# Point mutations in a minibinder against a CZB domain

The target is a CZB domain-containing protein from Gammaproteobacteria, and the sequence used here may be a single domain of it. The site is mostly helical, with a few loop residues, and presents aliphatic, aromatic and charged side chains.

Target sequence: MATSSSQIDVVVTQVLAQSGRMQQVIHSAASTSFLNTTKLDHAVWKNTIYRLIDQQHFHEPVSDHAQCRLGKWYFEGQGAELFAHKPGFRELDGPHKRVHESGKAALHAREQGDIKSMVEQLKTMENASMQVVHCIDRLLESA

The binder has 92 residues and three helices.

Starting sequence: NSSSGGGSLEEKSLRLTRAFQRQRLAQLRTARRNVRALIRDAEAKGSDSDDDQEFLRHSRRGARGFTRKIERIEAMNDDEFAADYAEMAASQ

Here is the predicted structure of the unmutated complex.
Amino acid sequence: MATSSSQIDVVVTQVLAQSGRMQQVIHSAASTSFLNTTKLDHAVWKNTIYRLIDQQHFHEPVSDHAQCRLGKWYFEGQGAELFAHKPGFRELDGPHKRVHESGKAALHAREQGDIKSMVEQLKTMENASMQVVHCIDRLLESA
Amino acid sequence: NSSSGGGSLEEKSLRLTRAFQRQRLAQLRTARRNVRALIRDAEAKGSDSDDDQEFLRHSRRGARGFTRKIERIEAMNDDEFAADYAEMAASQ
Repeated sequence: MATSSSQIDVVVTQVLAQSGRMQQVIHSAASTSFLNTTKLDHAVWKNTIYRLIDQQHFHEPVSDHAQCRLGKWYFEGQGAELFAHKPGFRELDGPHKRVHESGKAALHAREQGDIKSMVEQLKTMENASMQVVHCIDRLLESA
Repeated sequence: NSSSGGGSLEEKSLRLTRAFQRQRLAQLRTARRNVRALIRDAEAKGSDSDDDQEFLRHSRRGARGFTRKIERIEAMNDDEFAADYAEMAASQ
């Protein structure tokens, strides 16, 4: 009957709307939990840099910014899917890359005995790390 | 006497499956468009540095990833999509 077909269309529309709202709630909660976890990941990553410097283990591999969990989220994951249009998303990449690049540069400087360069790279790493946290917090506020 | 009810259930299931498929494709196409806009903006900036080229390389890979996801879904029949959608929902 035509009325039954119209009721099916209404039900489908209502299910799609409710599914959309539920997806938004789930994605927001998951993004919040994930992004806060990546702050801890980078604290651990930085501590690894300090440990490797202290132990003089200069050849142990450390992750690049595009291959860590935050980097994968940013370029290939739900960050790209859900946040690419939001103000501040583009701004995260630079500081995030600087954390990883300067930490590795500090290891190389220590290996060369260049203590002055090592200290400058560690300062750069810590400043960039603060910028990453600020960018994450801004993304969480815009969610 | 209730055979039309059975047909009605199958009709609801099929319409819902196709509606979710259209919705998911629209979401992915929008995401790809947004990433492509980031790429265009970076290209317009005159991307000569290693940092800018690395951003472009990774972002282009991400856009191709969305294309692969879109093509995968476009190739699915209704049963395949319904199973894929149910599995995705269960993993959340």

All structures and mutation effects described here come from computation, with no experimental measurement. Each design makes one binder mutation in the best design so far and is compared with it.

## Design 1: L38W

L38W is predicted to be strongly deleterious. On binder helix 1, L38 rests against target A84 and F89, and with tryptophan there the complex cannot be modelled confidently. The indole is probably too large for the space.

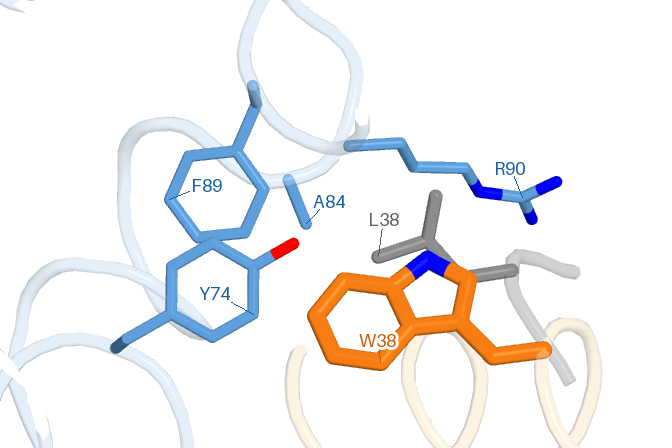
L38W near target Y74, A84, F89 and R90, with the old side chain in gray, the new one in orange and target residues in blue. Each close-up shows one of several predicted models, with close polar atoms joined by dashes; only those that persist from model to model count as bonds in the text.

## Design 2: K12L

K12L ranks far higher and is carried forward. The helix 1 lysine lies against target I8, whereas leucine meets target V11. This stretch of the target is aliphatic, so a nonpolar side chain likely suits it better than a charged one.

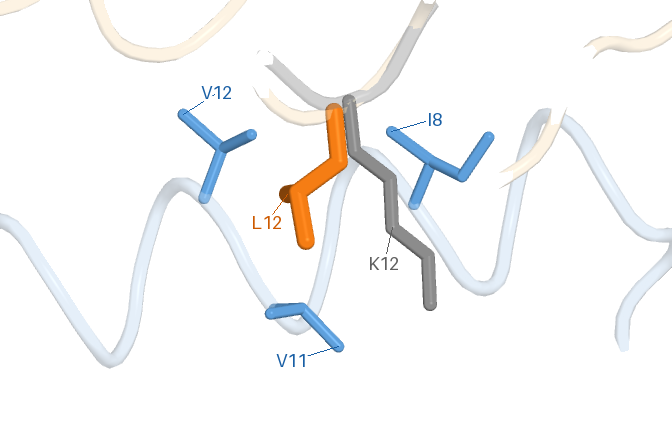
K12L with target I8, V11 and V12.

## Design 3: H58I

With H58I, the binder is predicted to bind much more weakly. H58, on helix 2, contacts target A66 and F75, while the isoleucine variant has no reliable placement. A β-branched side chain may be a poor substitute for a flat ring here.

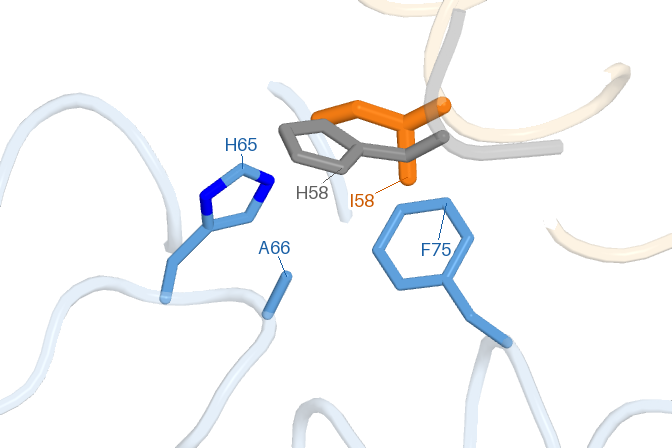
H58I with target H65, A66 and F75.

## Design 4: A31Y

A31Y ranks far lower. The helix 1 alanine sits against target E81, and tyrosine leaves the binding mode uncertain. Where a methyl group already reaches the target, there is probably no room for a phenol ring.

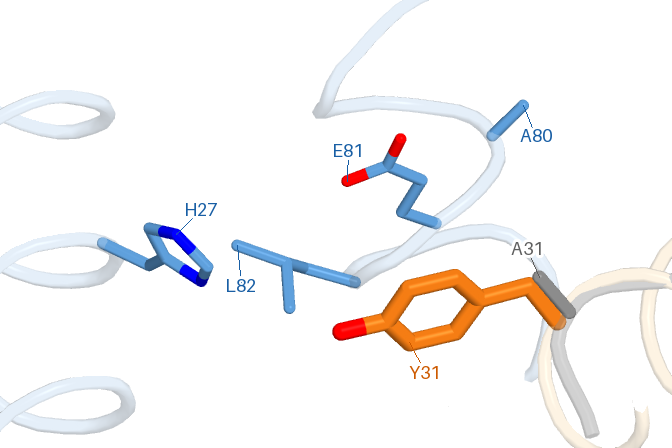
A31Y with target H27, A80, E81 and L82.

## Design 5: L38F

L38F is predicted to be highly deleterious. In the best design so far, L38 touches target A84, F89 and R90, but phenylalanine yields no dependable complex. Both aromatic replacements fare badly, suggesting that this spot fits the smaller, aliphatic leucine.

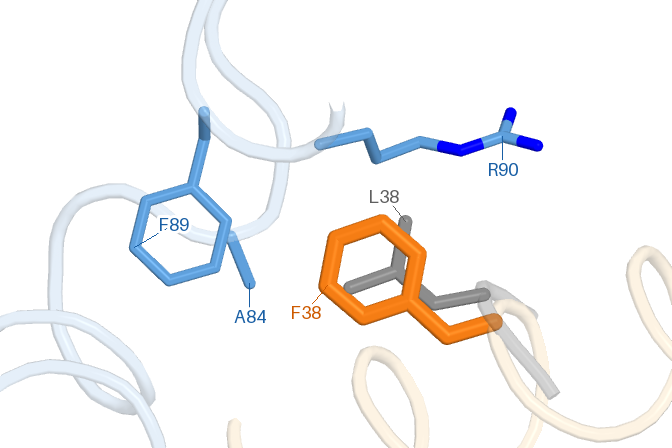
L38F with target A84, F89 and R90.

## Design 6: A19L

A19L ranks much lower. Alanine on helix 1 fits against target L16, whereas leucine only grazes target V12 and L16. Binder E11 and L12 also lose their respective contacts with target I8 and V11, so the added bulk may lift this end of the helix away.

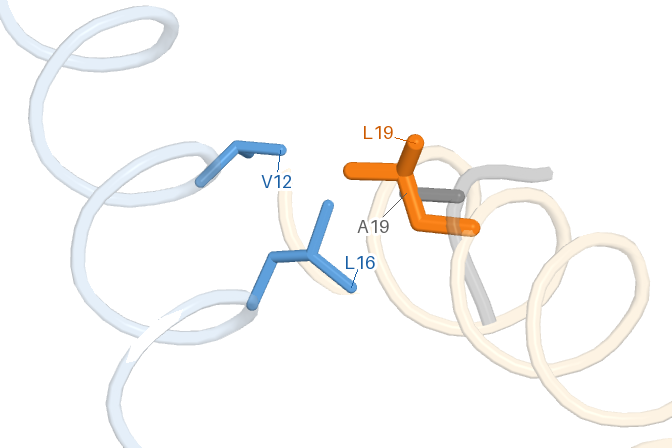
A19L with target V12 and L16.

## Design 7: D50E

D50E is predicted to be neutral and is not kept. Either acid at this helix 2 position only brushes target K97. The extra methylene preserves the charge and appears to add nothing useful.

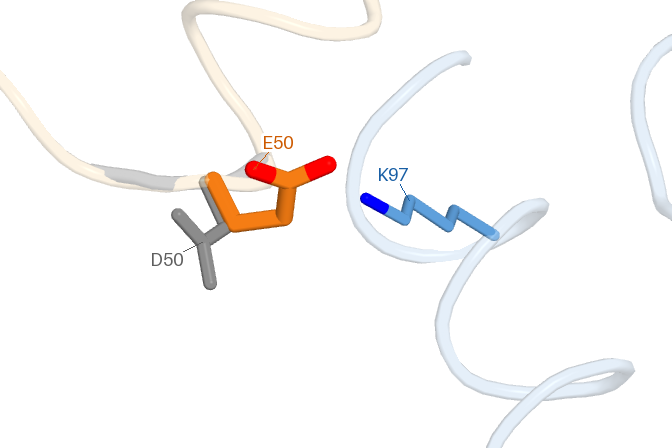
D50E with target K97.

## Design 8: L16F

Weaker binding is predicted for L16F. Both side chains reach from helix 1 to target V12 and V15, but binder L12 now loses target V11, and the hydrogen bond between binder Q23 and target Q23 disappears. The ring may be accommodated at its neighbours' expense.

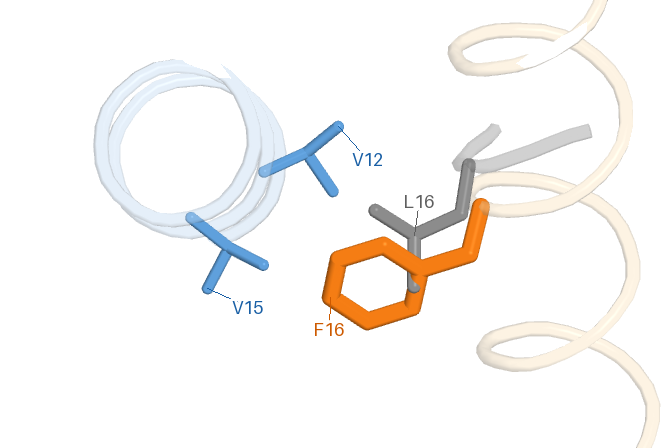
Binder mutation L16F with target V12 and V15.

## Design 9: D51W

D51W ranks lower. On helix 2, D51 lies against target K97 and forms a salt bridge with it, although the like-charged target E101 is close. Tryptophan makes no consistent contact with the target, and losing the ion pair probably outweighs any relief from repulsion.

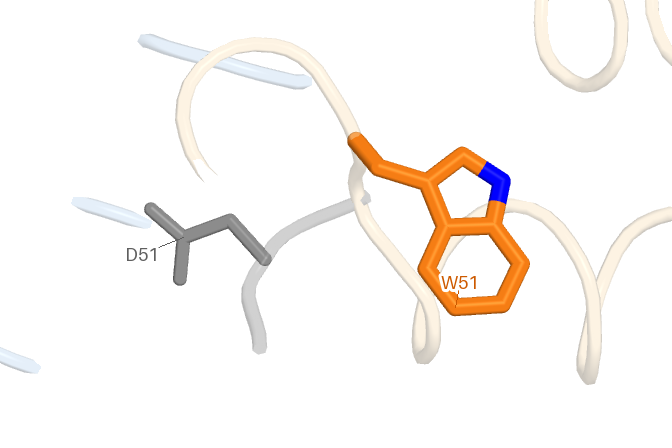
D51W, with the old binder laid onto the new pose and no target residue close enough to draw.

## Design 10: F66R

F66R is predicted to weaken binding greatly. F66 on helix 2 covers target A80 and E81, and the arginine variant cannot be placed with confidence. Although arginine could in principle pair with the glutamate, the ring's nonpolar surface seems to matter more.

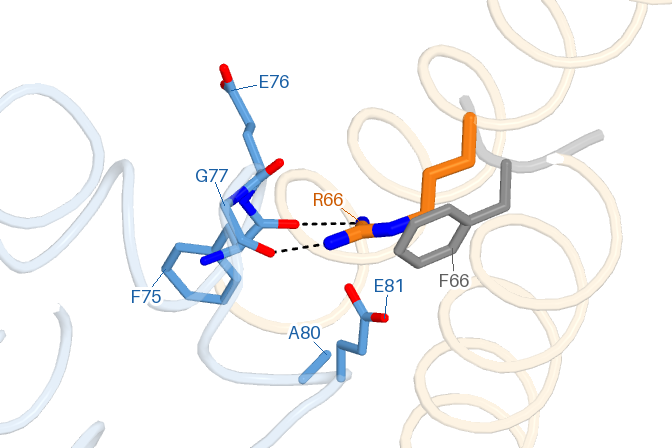
F66R with target F75, E76, G77, A80 and E81.

## Design 11: G62M

G62M is predicted to be deleterious. The helix 2 glycine scarcely reaches target F75, while methionine settles against target F75 and A80. However, binder H58 loses its contact with target A66, so filling this gap may disturb a more valuable fit one turn away.

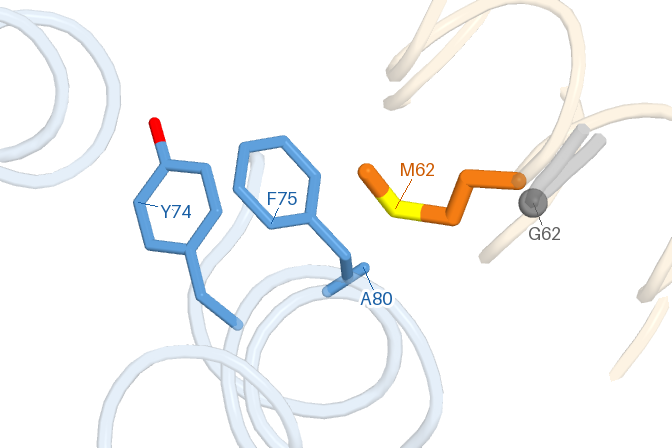
G62M with target Y74, F75 and A80.

## Design 12: E54H

E54H leaves the ranking about the same and is not kept. E54 on helix 2 forms a salt bridge with target K97 but sits near the negative target E101. Histidine gives up both interactions and touches target H65 and K97, while binder D51 gains a salt bridge to target R98. The gains and losses appear to cancel.

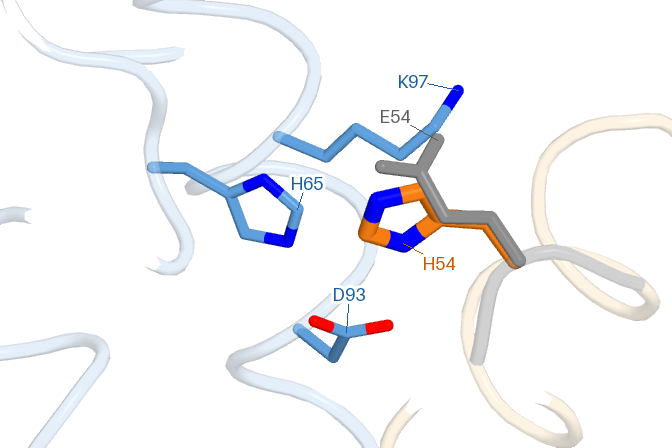
E54H with target H65, D93 and K97.

## Design 13: M88Y

M88Y is predicted to be beneficial and joins K12L in the best design so far. The helix 3 methionine has no persistent target contact, and tyrosine only skims target H27 and E81. Such light contacts do not clearly explain the gain.

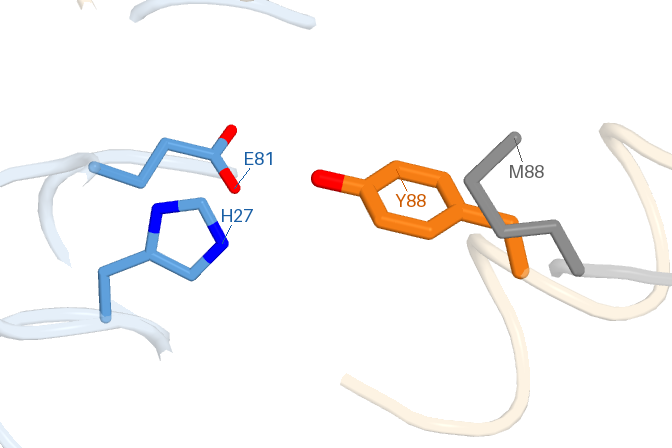
M88Y with target H27 and E81.

## Design 14: F55V

The F55V design ranks far lower. F55 on helix 2 nestles among target Y74, F75, R90 and D93, and with valine no trustworthy arrangement emerges. Valine is probably too short to span this partly aromatic patch.

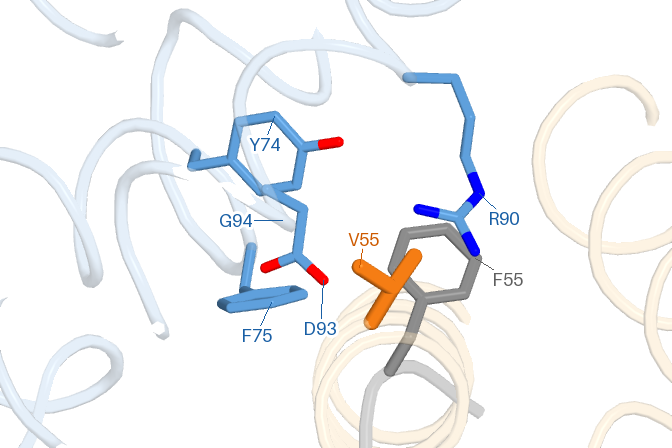
F55V laid onto the earlier design's pose, with target Y74, F75, R90, D93 and G94.

## Design 15: L16M

The L16M variant is predicted to bind more weakly. Methionine retains leucine's contacts with target V12 and V15, but binder F20 loses target V15. As with phenylalanine, contacts are lost nearby, suggesting that leucine's shape matters as well as its hydrophobicity.

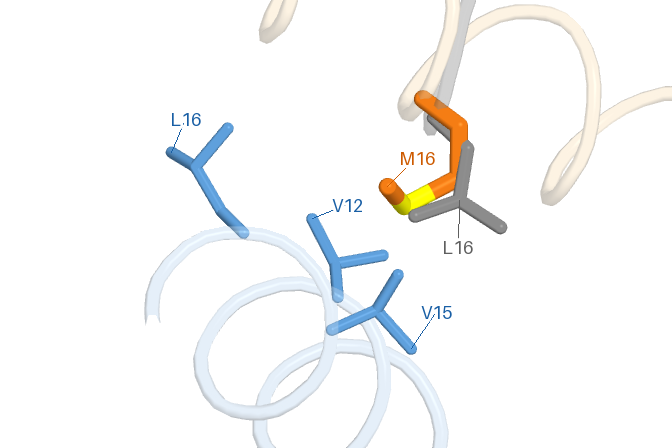
Binder mutation L16M with target V12, V15 and L16.

## Design 16: D51H

A deleterious effect is predicted for D51H. Histidine touches target D93 and K97 but lacks the aspartate's salt bridge, and binder E54 no longer rests against target K97. Together with D51W, this points to the value of a negative charge here.

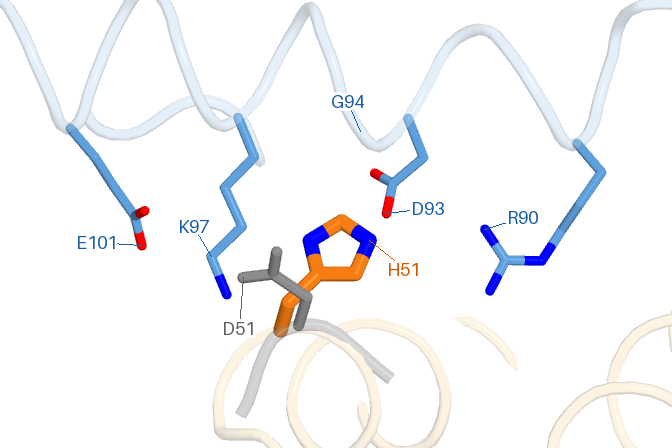
D51H with target R90, D93, G94, K97 and E101.

## Design 17: E54S

The E54S design is predicted to bind more tightly, and the mutation is kept. Serine still touches target K97 but gives up the glutamate's salt bridge to it, its contact with target H65 and its repulsion with target E101. Binder D50 now pairs with target K97, though close to target E101, and binder D51 gains a salt bridge to target R98 while losing its packing against target K97. Histidine also removed the charge and was neutral, so serine's small size may help by letting the neighbouring acids rearrange.

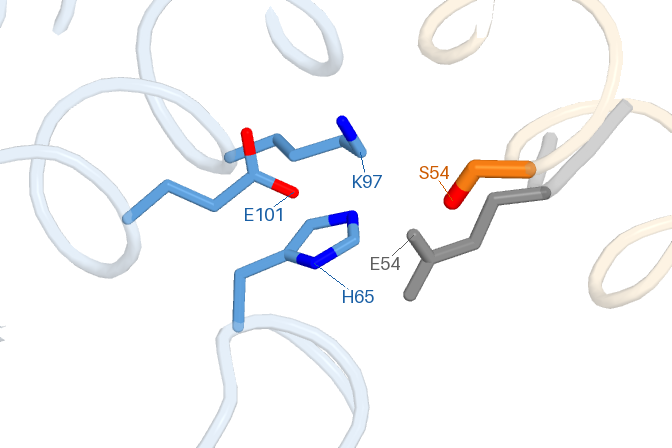
E54S with target H65, K97 and E101.

## The best design overall

The best design carries K12L, M88Y and E54S. It ranks far higher than the start, and its interface is predicted with confidence.

Final sequence: NSSSGGGSLEELSLRLTRAFQRQRLAQLRTARRNVRALIRDAEAKGSDSDDDQSFLRHSRRGARGFTRKIERIEAMNDDEFAADYAEYAASQ

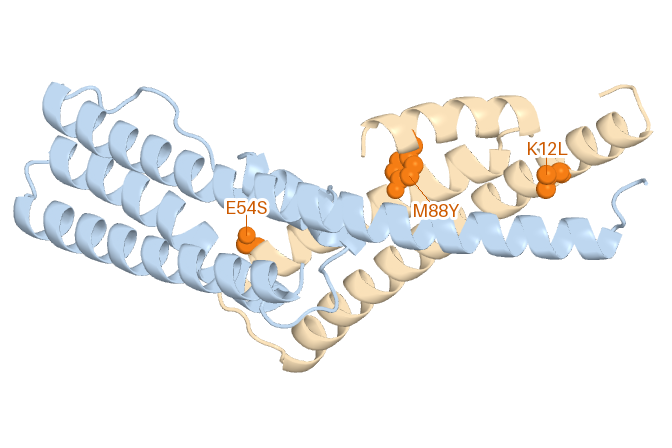
The final complex, with the target in pale blue, the binder in pale orange and the side chains that differ from the start as orange spheres.

## What the predictions favor for this target

Along binder helix 1, the predictions favor closely fitted aliphatic side chains: leucines at 12 and 16 against target V11, V12 and V15, and leucine at 38 against target A84 and F89. Alanine is favored at binder positions 19 and 31, where space appears tight.

On helix 2, they favor rings. Binder F55 and H58 flank target F75, and binder F66 lies over target A80 and E81. Near target K97 and R98, the preferred combination is aspartate at binder position 51 and a small, uncharged serine at 54. On helix 3, tyrosine is favored at 88, for reasons that remain unclear.

The predictions argue against added bulk at binder positions 19, 31 and 62, aromatics at 38, and phenylalanine or methionine at 16. They also disfavor removing the rings at 55, 58 and 66 or the charge at 51. A new contact can come at the cost of an existing one, so each mutation is best judged across the whole interface.